# Nanobody variants against the ArcR IclR-ED domain

The starting design was a 120-residue nanobody modelled against the IclR-ED domain of ArcR, a probable HTH-type transcriptional regulator from Halobacterium salinarum. All structures and binding outcomes here were computed rather than measured.

Target sequence: LYRLGREEIDKLATQTRHTAHLVTESDGRQIVLYESMGEESVTTEYHLRMRETPRKLHTSAAGKSILAFLPEGRRETLISEIEFGTESSTPIGSPDALREQLATVRDQGYAINDEEEIHGIRSIGAPIRGRTEDVAGAVSVTAPKTRLQNAEFAGEVPALVMEAANIIEVRLET

Starting design: QVQLQESGGGLVQPGGSLRLSCAASGFSVSDAVWSWVRQAPGEGREWVSSIGNGTGRPYYADSVKGRFTIARDNVKNTLYLLMDSLKSDDTAVYYCARDVNRPYYSELSWGQGTQVTVSS

In silico complex, binder last:
Amino acid sequence: LYRLGREEIDKLATQTRHTAHLVTESDGRQIVLYESMGEESVTTEYHLRMRETPRKLHTSAAGKSILAFLPEGRRETLISEIEFGTESSTPIGSPDALREQLATVRDQGYAINDEEEIHGIRSIGAPIRGRTEDVAGAVSVTAPKTRLQNAEFAGEVPALVMEAANIIEVRLET
Amino acid sequence: QVQLQESGGGLVQPGGSLRLSCAASGFSVSDAVWSWVRQAPGEGREWVSSIGNGTGRPYYADSVKGRFTIARDNVKNTLYLLMDSLKSDDTAVYYCARDVNRPYYSELSWGQGTQVTVSS
């Protein structure tokens, strides 16, 4: 995943001009495997947090895209382990609120994080799906809201993120 | 399910050109990522090229960049690979692949392959 995904993440960062990440899942936690910074990217508090210890999946667009596409039994187990409310690293207030977001992610094929984790930061993530109901990881693009405005956030960037994820899926089968 | 059929392979001399086609039945190409993948005798599969959904953006492996051109024809539901300046190292079975970008249709599909042989 790392070797093949790295090349596609570099292309995605160039295409979007923002920061792109390759993310994997291990034991219900997200781990950043690779980061590529595009021409208009800036170092943010979010970039520093992405380099920290593994985090639960519900906290980011990449993580939510993984969580949404896990087998239902495993997804529900992970949701049951989340302490909702206050400072849980997400403004999502309940299991039902999270389930509703994840249903939207499954319907559209990508997840968003619109200032949910860090004020002023937006991201878009899509899963790298496996053939056997597994999810190998995710691709994401992240930027300050001032650099990733509504038109791109709702249109072009989701398309590019999903495209990169699908190309990685093909390449993993080689 | 989608069915993919490659054609246009054959024997060609080094420096020659060849156009591969991949015809699809039972779907539109507009919402998929299409790819060419090749397998030389006794070797693993090698990704060659992809073309993106909606954008039409082409992607190439370094080994073929500048020599191969990927294109699609939405009217004919056909993917093409235009191969120029062919080398003996391009000898392989070429497979067409398609991955759907929509929910509920995330299954990667493959064709049966077409043989390309570059030999003097």
């Amino acid at each position: 995943l790392y070797r093949l995904g790295r090349e596609e993440i570099d292309k995605l960062a160039t295409q979007t001009r923002h920061t792109a990440h390759l993310v994997t899942e291990s034991d219900g936690r997200q781990i950043v495997l690779y980061e590529s910074m595009g021409e208009e990217s800036v170092t943010t508090e979010y970039h520093l947090r992405m380099r920290e210890t593994p985090r639960k999946l519900h906290t980011s667009a990449a993580g939510k895209s993984i969580l949404a596409f896990l087998p239902e039994g495993r997804r529900e187990t992970l949701i049951s382990e989340i302490e909702f409310g206050t400072e849980s690293s997400t403004p999502i207030g309940s299991p039902d609120a999270l389930r509703e977001q994840l249903a939207t992610v499954r319907d559209q094929g990508y997840a968003i994080n619109d200032e949910e984790e860090i004020h002023g930061i937006r991201s878009i993530g899509a899963p790298i799906r496996g053939r056997t109901e597994d999810v190998a990881g995710a691709v994401s693009v992240t930027a300050p809201k001032t650099r990733l405005q509504n038109a791109e956030f709702a249109g072009e960037v989701p398309a590019l993120v999903m495209e990169a994820a699908n190309i990685i899926e093909v390449r993993l089968e080689t | 399910q989608v069915q993919l059929q490659e054609s246009g392979g054959g024997l060609v001399q080094p420096g020659g050109s060849l156009r591969l086609s991949c015809a699809a039945s039972g779907f539109s190409v507009s919402d998929a990522v299409w790819s060419w993948v090749r397998q030389a005798p006794g070797e693993g599969r090698e990704w060659v090229s992809s073309i993106g959904n909606g954008t039409g953006r082409p992607y190439y492996a370094d080994s073929v960049k500048g020599r191969f051109t990927i294109a699609r024809d939405n009217v004919k539901n056909t993917l093409y690979l235009l191969m120029d300046s062919l080398k003996s190292d391009d000898t392989a079975v070429y497979y067409c692949a398609r991955d759907v970008n929509r929910p509920y249709y995330s299954e990667l599909s493959w064709g049966q392959g077409t043989q390309v042989t570059v030999s003097s």

Numbering runs sequentially along each chain, without an antibody scheme. The nanobody lay mainly along the target's last helix. Its CDR1 and CDR2 loops met target E163, N166 and I167, with CDR2 also reaching K11 and Q15. CDR3 touched target R129, V170 and E173, while framework residues covered the target's end, from R171 to T174. Each mutant below changed the binder and was compared with the parent sequence, meaning the best design up to that point.

1. D99F with L108F gave a predicted loss. In the parent sequence, binder D99 rested on target N166, near the like-charged E169, and L108 lay against target V170 and E173. The mutant could not be placed reliably, so its contacts offered no explanation.

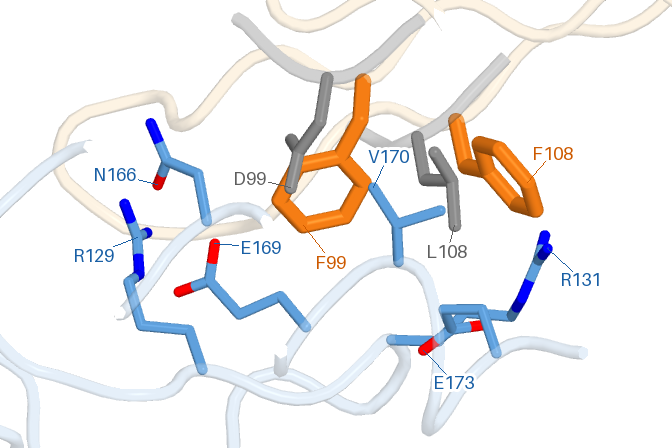
D99F and L108F beside target N166, E169, V170 and E173, with old side chains gray, new ones orange and target residues blue. Each close-up shows one of several predicted models, with close polar atoms joined by dashes; the text follows the consensus of the predictions, so the two can differ.

2. S106R with L108F also produced a predicted loss. Binder S106 had made no consistent contact, whereas L108 had touched the end of the target helix. With no dependable model of the complex, neither enlarged side chain could be singled out.

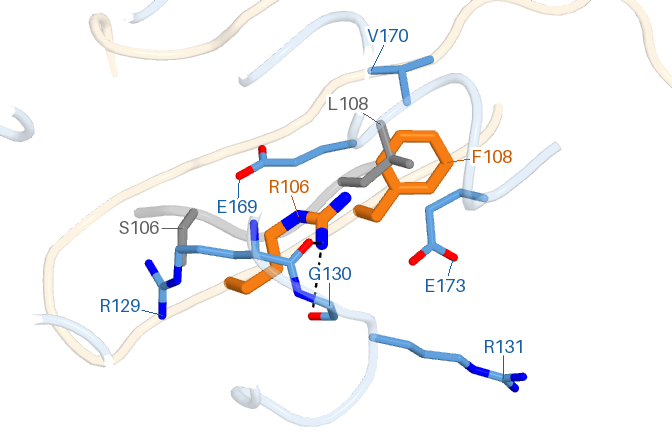
S106R and L108F near target R129, E169, V170 and E173.

3. Pairing Y104A with S106R led to a predicted loss. Neither CDR3 position had engaged the target steadily, and the mutant's placement was uncertain, leaving the cause open.

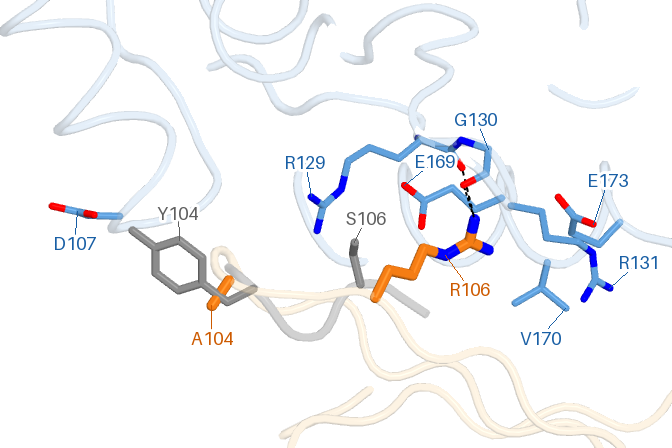
Y104A and S106R with target D107, R129, E169 and E173.

4. G54Y, D99F, P103G and L108F together brought a large predicted gain and became the parent sequence. The binder shifted, and Y54 in CDR2 reached target A159, M162 and E163, where glycine had made no stable contact. F99 lay on target E169 and V170, plausibly relieving repulsion between acids while covering nonpolar surface. Position 103 traded contact with target R106 for a backbone hydrogen bond to R129, and F108 kept leucine's partners. Since the two phenylalanines alone had lost ground, the gain apparently required G54Y, P103G or both.

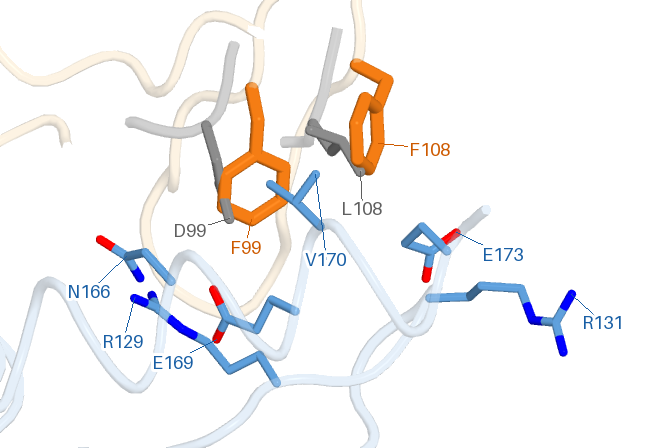
D99F and L108F with target R129, N166, E169, V170 and E173.

5. R57S with S106R yielded a predicted gain, and both changes were carried forward. Binder S106 had only grazed the target, but arginine formed salt bridges with target E169 and E173, despite lying against the positive R129. In CDR2, R57 had leaned on target Q15, which serine merely brushed. The charge pairing was a likely contributor, although the changes were not separated.

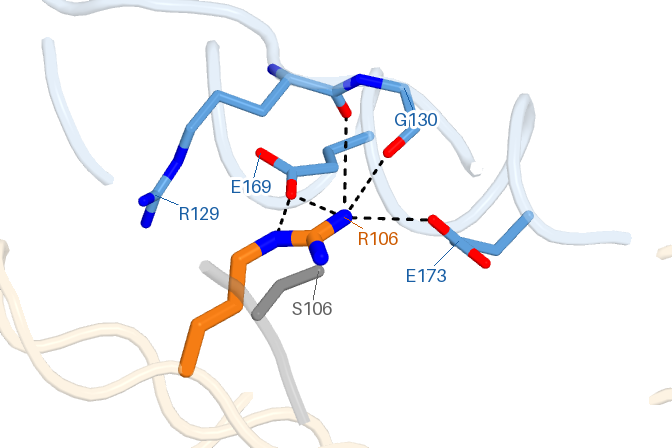
S106R near target R129, E169 and E173, with the old binder laid onto the new pose.

6. N53I with Y104A resulted in a predicted loss. Isoleucine kept the backbone hydrogen bond to target E163 but could not reproduce asparagine's bond to N166. Binder Y104 had bonded backbone to backbone with target R106, whereas alanine only skimmed target E133. Either change could have been responsible.

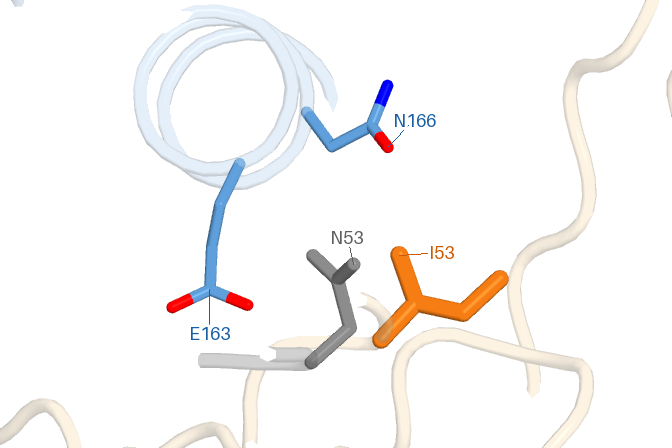
N53I beside target E163 and N166.

7. Y54F left predicted binding about level, so the parent sequence stayed. Phenylalanine kept tyrosine's contacts with target A159, L160 and E163 and added E156. The hydroxyl therefore seemed dispensable on this partly nonpolar patch.

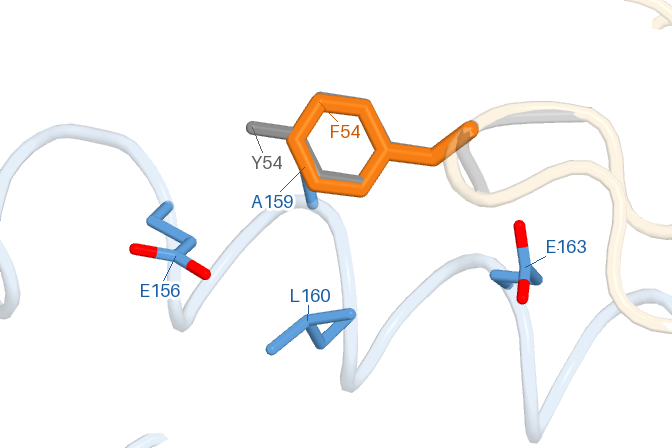
Y54F with target E156, A159, L160 and E163.

8. V33I, P58T, N101K and R102L amounted to a predicted tie and were not kept. I33 added target N166 to valine's contacts, T58 preserved a backbone bond to target K11, and L102 gave up a faint contact with target D107. K101 formed a salt bridge with target E169 and bonded to the backbone of P127. Hydrogen bonds lost elsewhere, from binder N53 and G103, may have offset these additions.

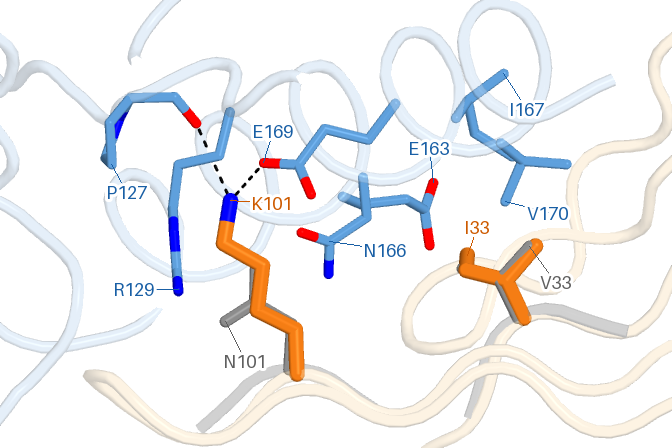
V33I and N101K among target P127, N166, I167, E169 and V170.

9. W34M made a slight predicted gain and joined the parent sequence. Neither side chain at this CDR1 position touched the target consistently, suggesting an indirect effect. Binder Y59 gained contact with target E7, and target N166 gained a bond from the backbone of binder N101 while losing one from N53. These mixed shifts did not clearly explain the gain.

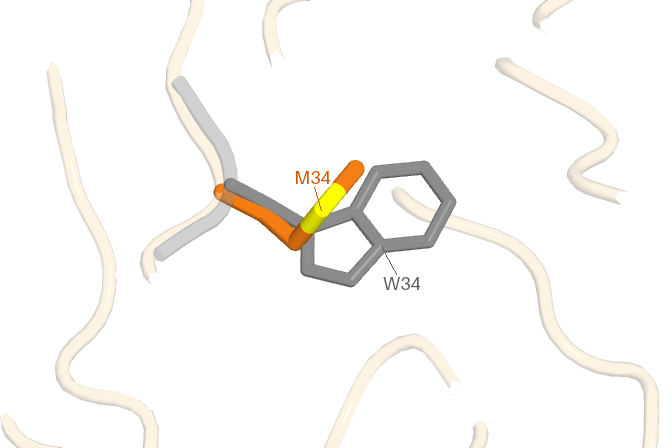
W34M, with no target residue close enough to be drawn.

10. N53A made no appreciable difference to predicted binding and was set aside. Both residues bonded to target E163 through the binder backbone, so asparagine's amide probably contributed little in this parent sequence.

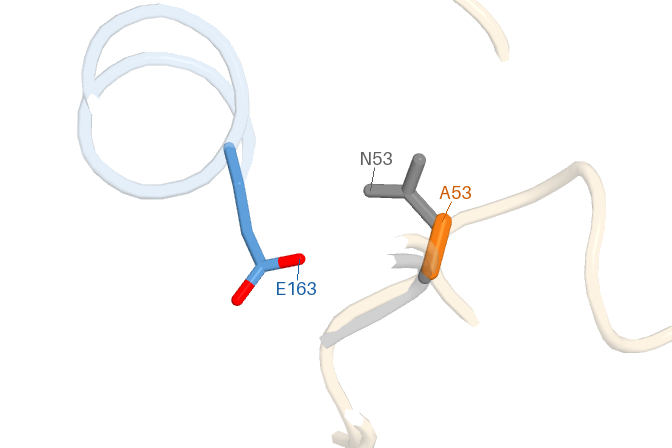
N53A next to target E163.

11. Combining N53A with N101K was likewise neutral in the prediction, and the parent sequence stood. A53 now hardly reached target E163. Binder N101 had hydrogen-bonded to target N166 and E169; lysine still bonded to N166, formed a salt bridge with E169 and reached the P127 backbone. It seemed to exchange one adequate polar arrangement for another.

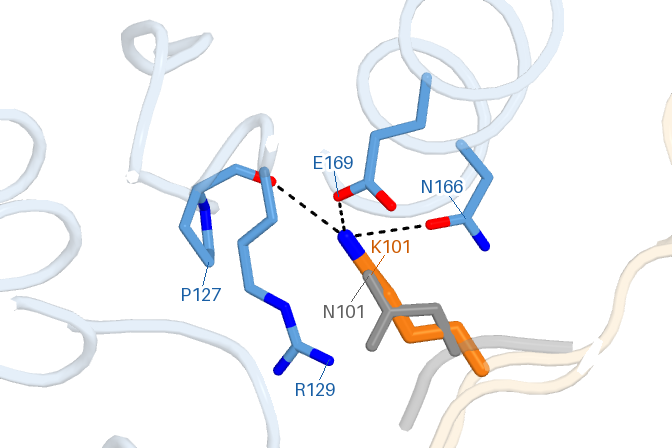
N101K with target P127, R129, N166 and E169.

12. S57R with R106P caused a large predicted loss. Binder R57 rested on target Q15 in place of serine's hydrogen bond. P106 still touched target R129, but the salt bridges to E169 and E173 disappeared. Removing that charge and constraining the loop with proline probably hurt, though position 57 may have shared the blame.

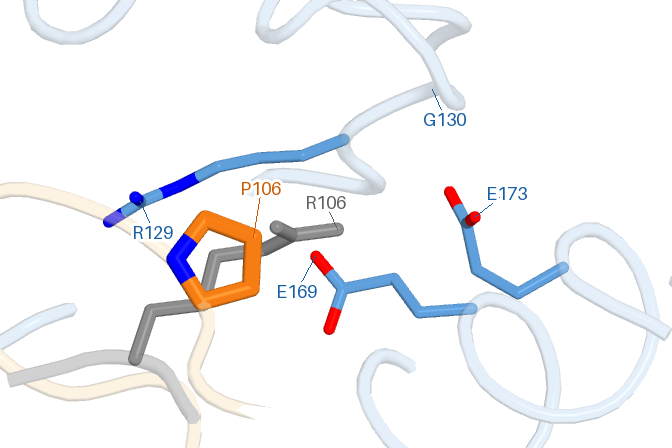
R106P near target R129, G130, E169 and E173.

13. Y54K with F99A came out as a predicted loss. Lysine gave up tyrosine's contact with target L160 but paired with E156. Binder F99 had covered target N166, E169 and V170, whereas alanine offered only a backbone bond to N166. Binder R106 also lost its salt bridge to target E169. The missing ring at 99 was a plausible cause, though this mutant alone could not establish it.

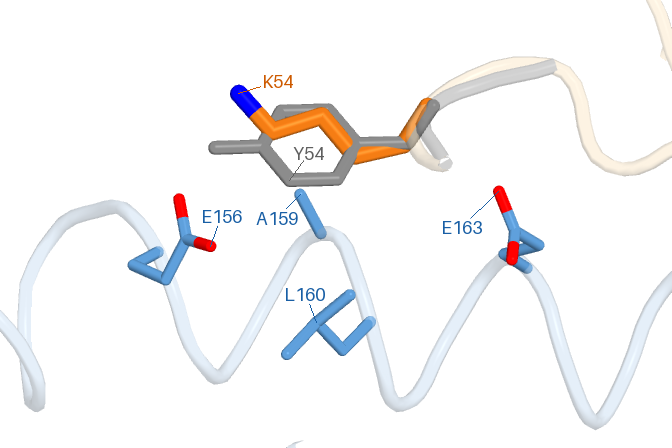
Y54K beside target E156, A159, L160 and E163.

14. N53Q on its own registered a predicted loss. Glutamine retained the backbone bond to target E163 and also pressed against that residue, while binder S57 lost its bond to target Q15. Because alanine had been tolerated here, the longer side chain may have nudged CDR2 out of position.

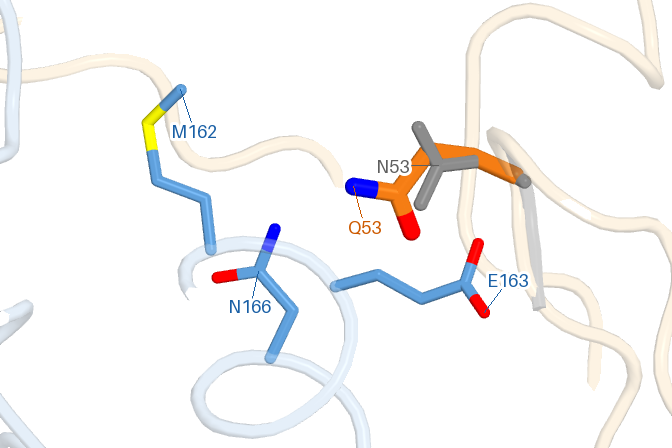
N53Q with target M162, E163 and N166.

15. Y54K with F99Y held predicted binding steady and was not adopted. K54 kept target A159 and the backbone bond to E163. Y99 covered the same residues as phenylalanine and added a hydrogen bond to target E169, while binder R106 swapped its E169 salt bridge for one with target E133. This mutant differed from mutant 13 only at position 99, pointing to alanine as that mutant's weakness.

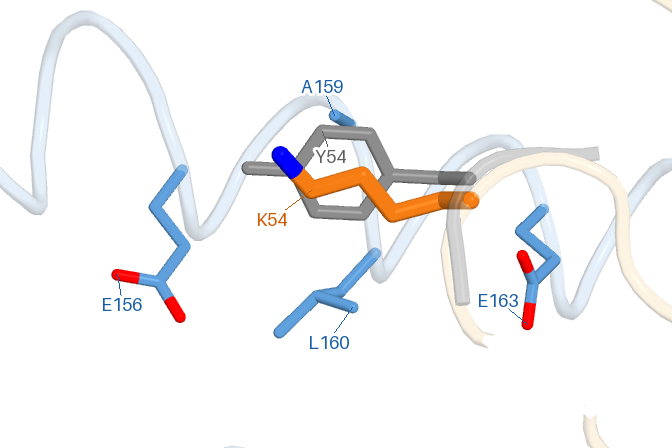
Y54K shown with target E156, A159, L160 and E163.

16. F99H with N101K showed neither a predicted gain nor a loss. Histidine stayed against target N166 and V170 and hydrogen-bonded to E169, while K101 again replaced a hydrogen bond to E169 with a salt bridge. A more polar ring thus appeared acceptable at 99, at least alongside lysine.

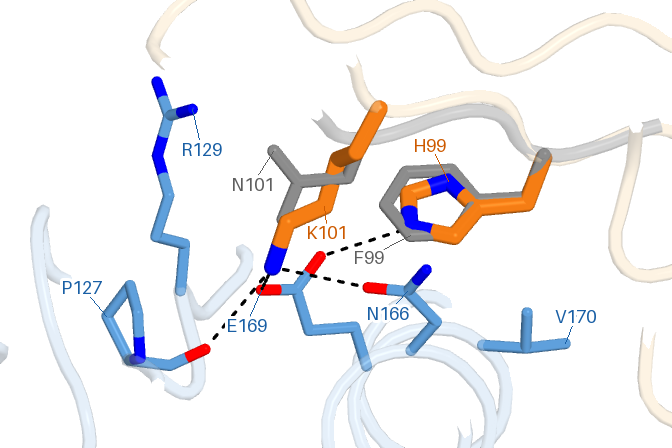
F99H and N101K near target P127, N166, E169 and V170.

The best design overall was mutant 9, a large predicted gain over the start, with a confidently modelled interface. It carried W34M, G54Y, R57S, D99F, P103G, S106R and L108F.

Final design: QVQLQESGGGLVQPGGSLRLSCAASGFSVSDAVMSWVRQAPGEGREWVSSIGNYTGSPYYADSVKGRFTIARDNVKNTLYLLMDSLKSDDTAVYYCARFVNRGYYREFSWGQGTQVTVSS

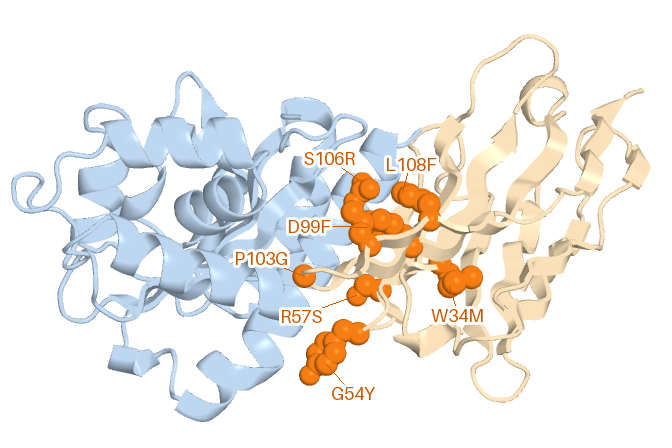
The final complex, with the target pale blue, the binder pale orange and side chains that differ from the start as orange spheres.

The predictions favored a binder that covered the target's last helix and complemented its acids. In CDR3, that meant a ring at 99 over target N166 and V170, with phenylalanine, tyrosine and histidine all accommodated. It also meant asparagine or lysine at 101, and arginine at 106 facing target E169 and E173. Binder F108 covered target V170 and E173, although its individual benefit, like that of G103, was never isolated.

In CDR2, the favored designs held target E163 through backbone hydrogen bonds and binder T55, while S57, P58 and Y59 engaged the target's first helix. Position 54 needed no particular ring: tyrosine or phenylalanine suited the patch around target A159, and lysine was tolerated alongside Y99. Position 53 did best when kept small, as asparagine or alanine. The predictions argued against glutamine at 53 and alanine at 99 and, with less certainty because the changes came in pairs, against I53 with A104 and R57 with P106.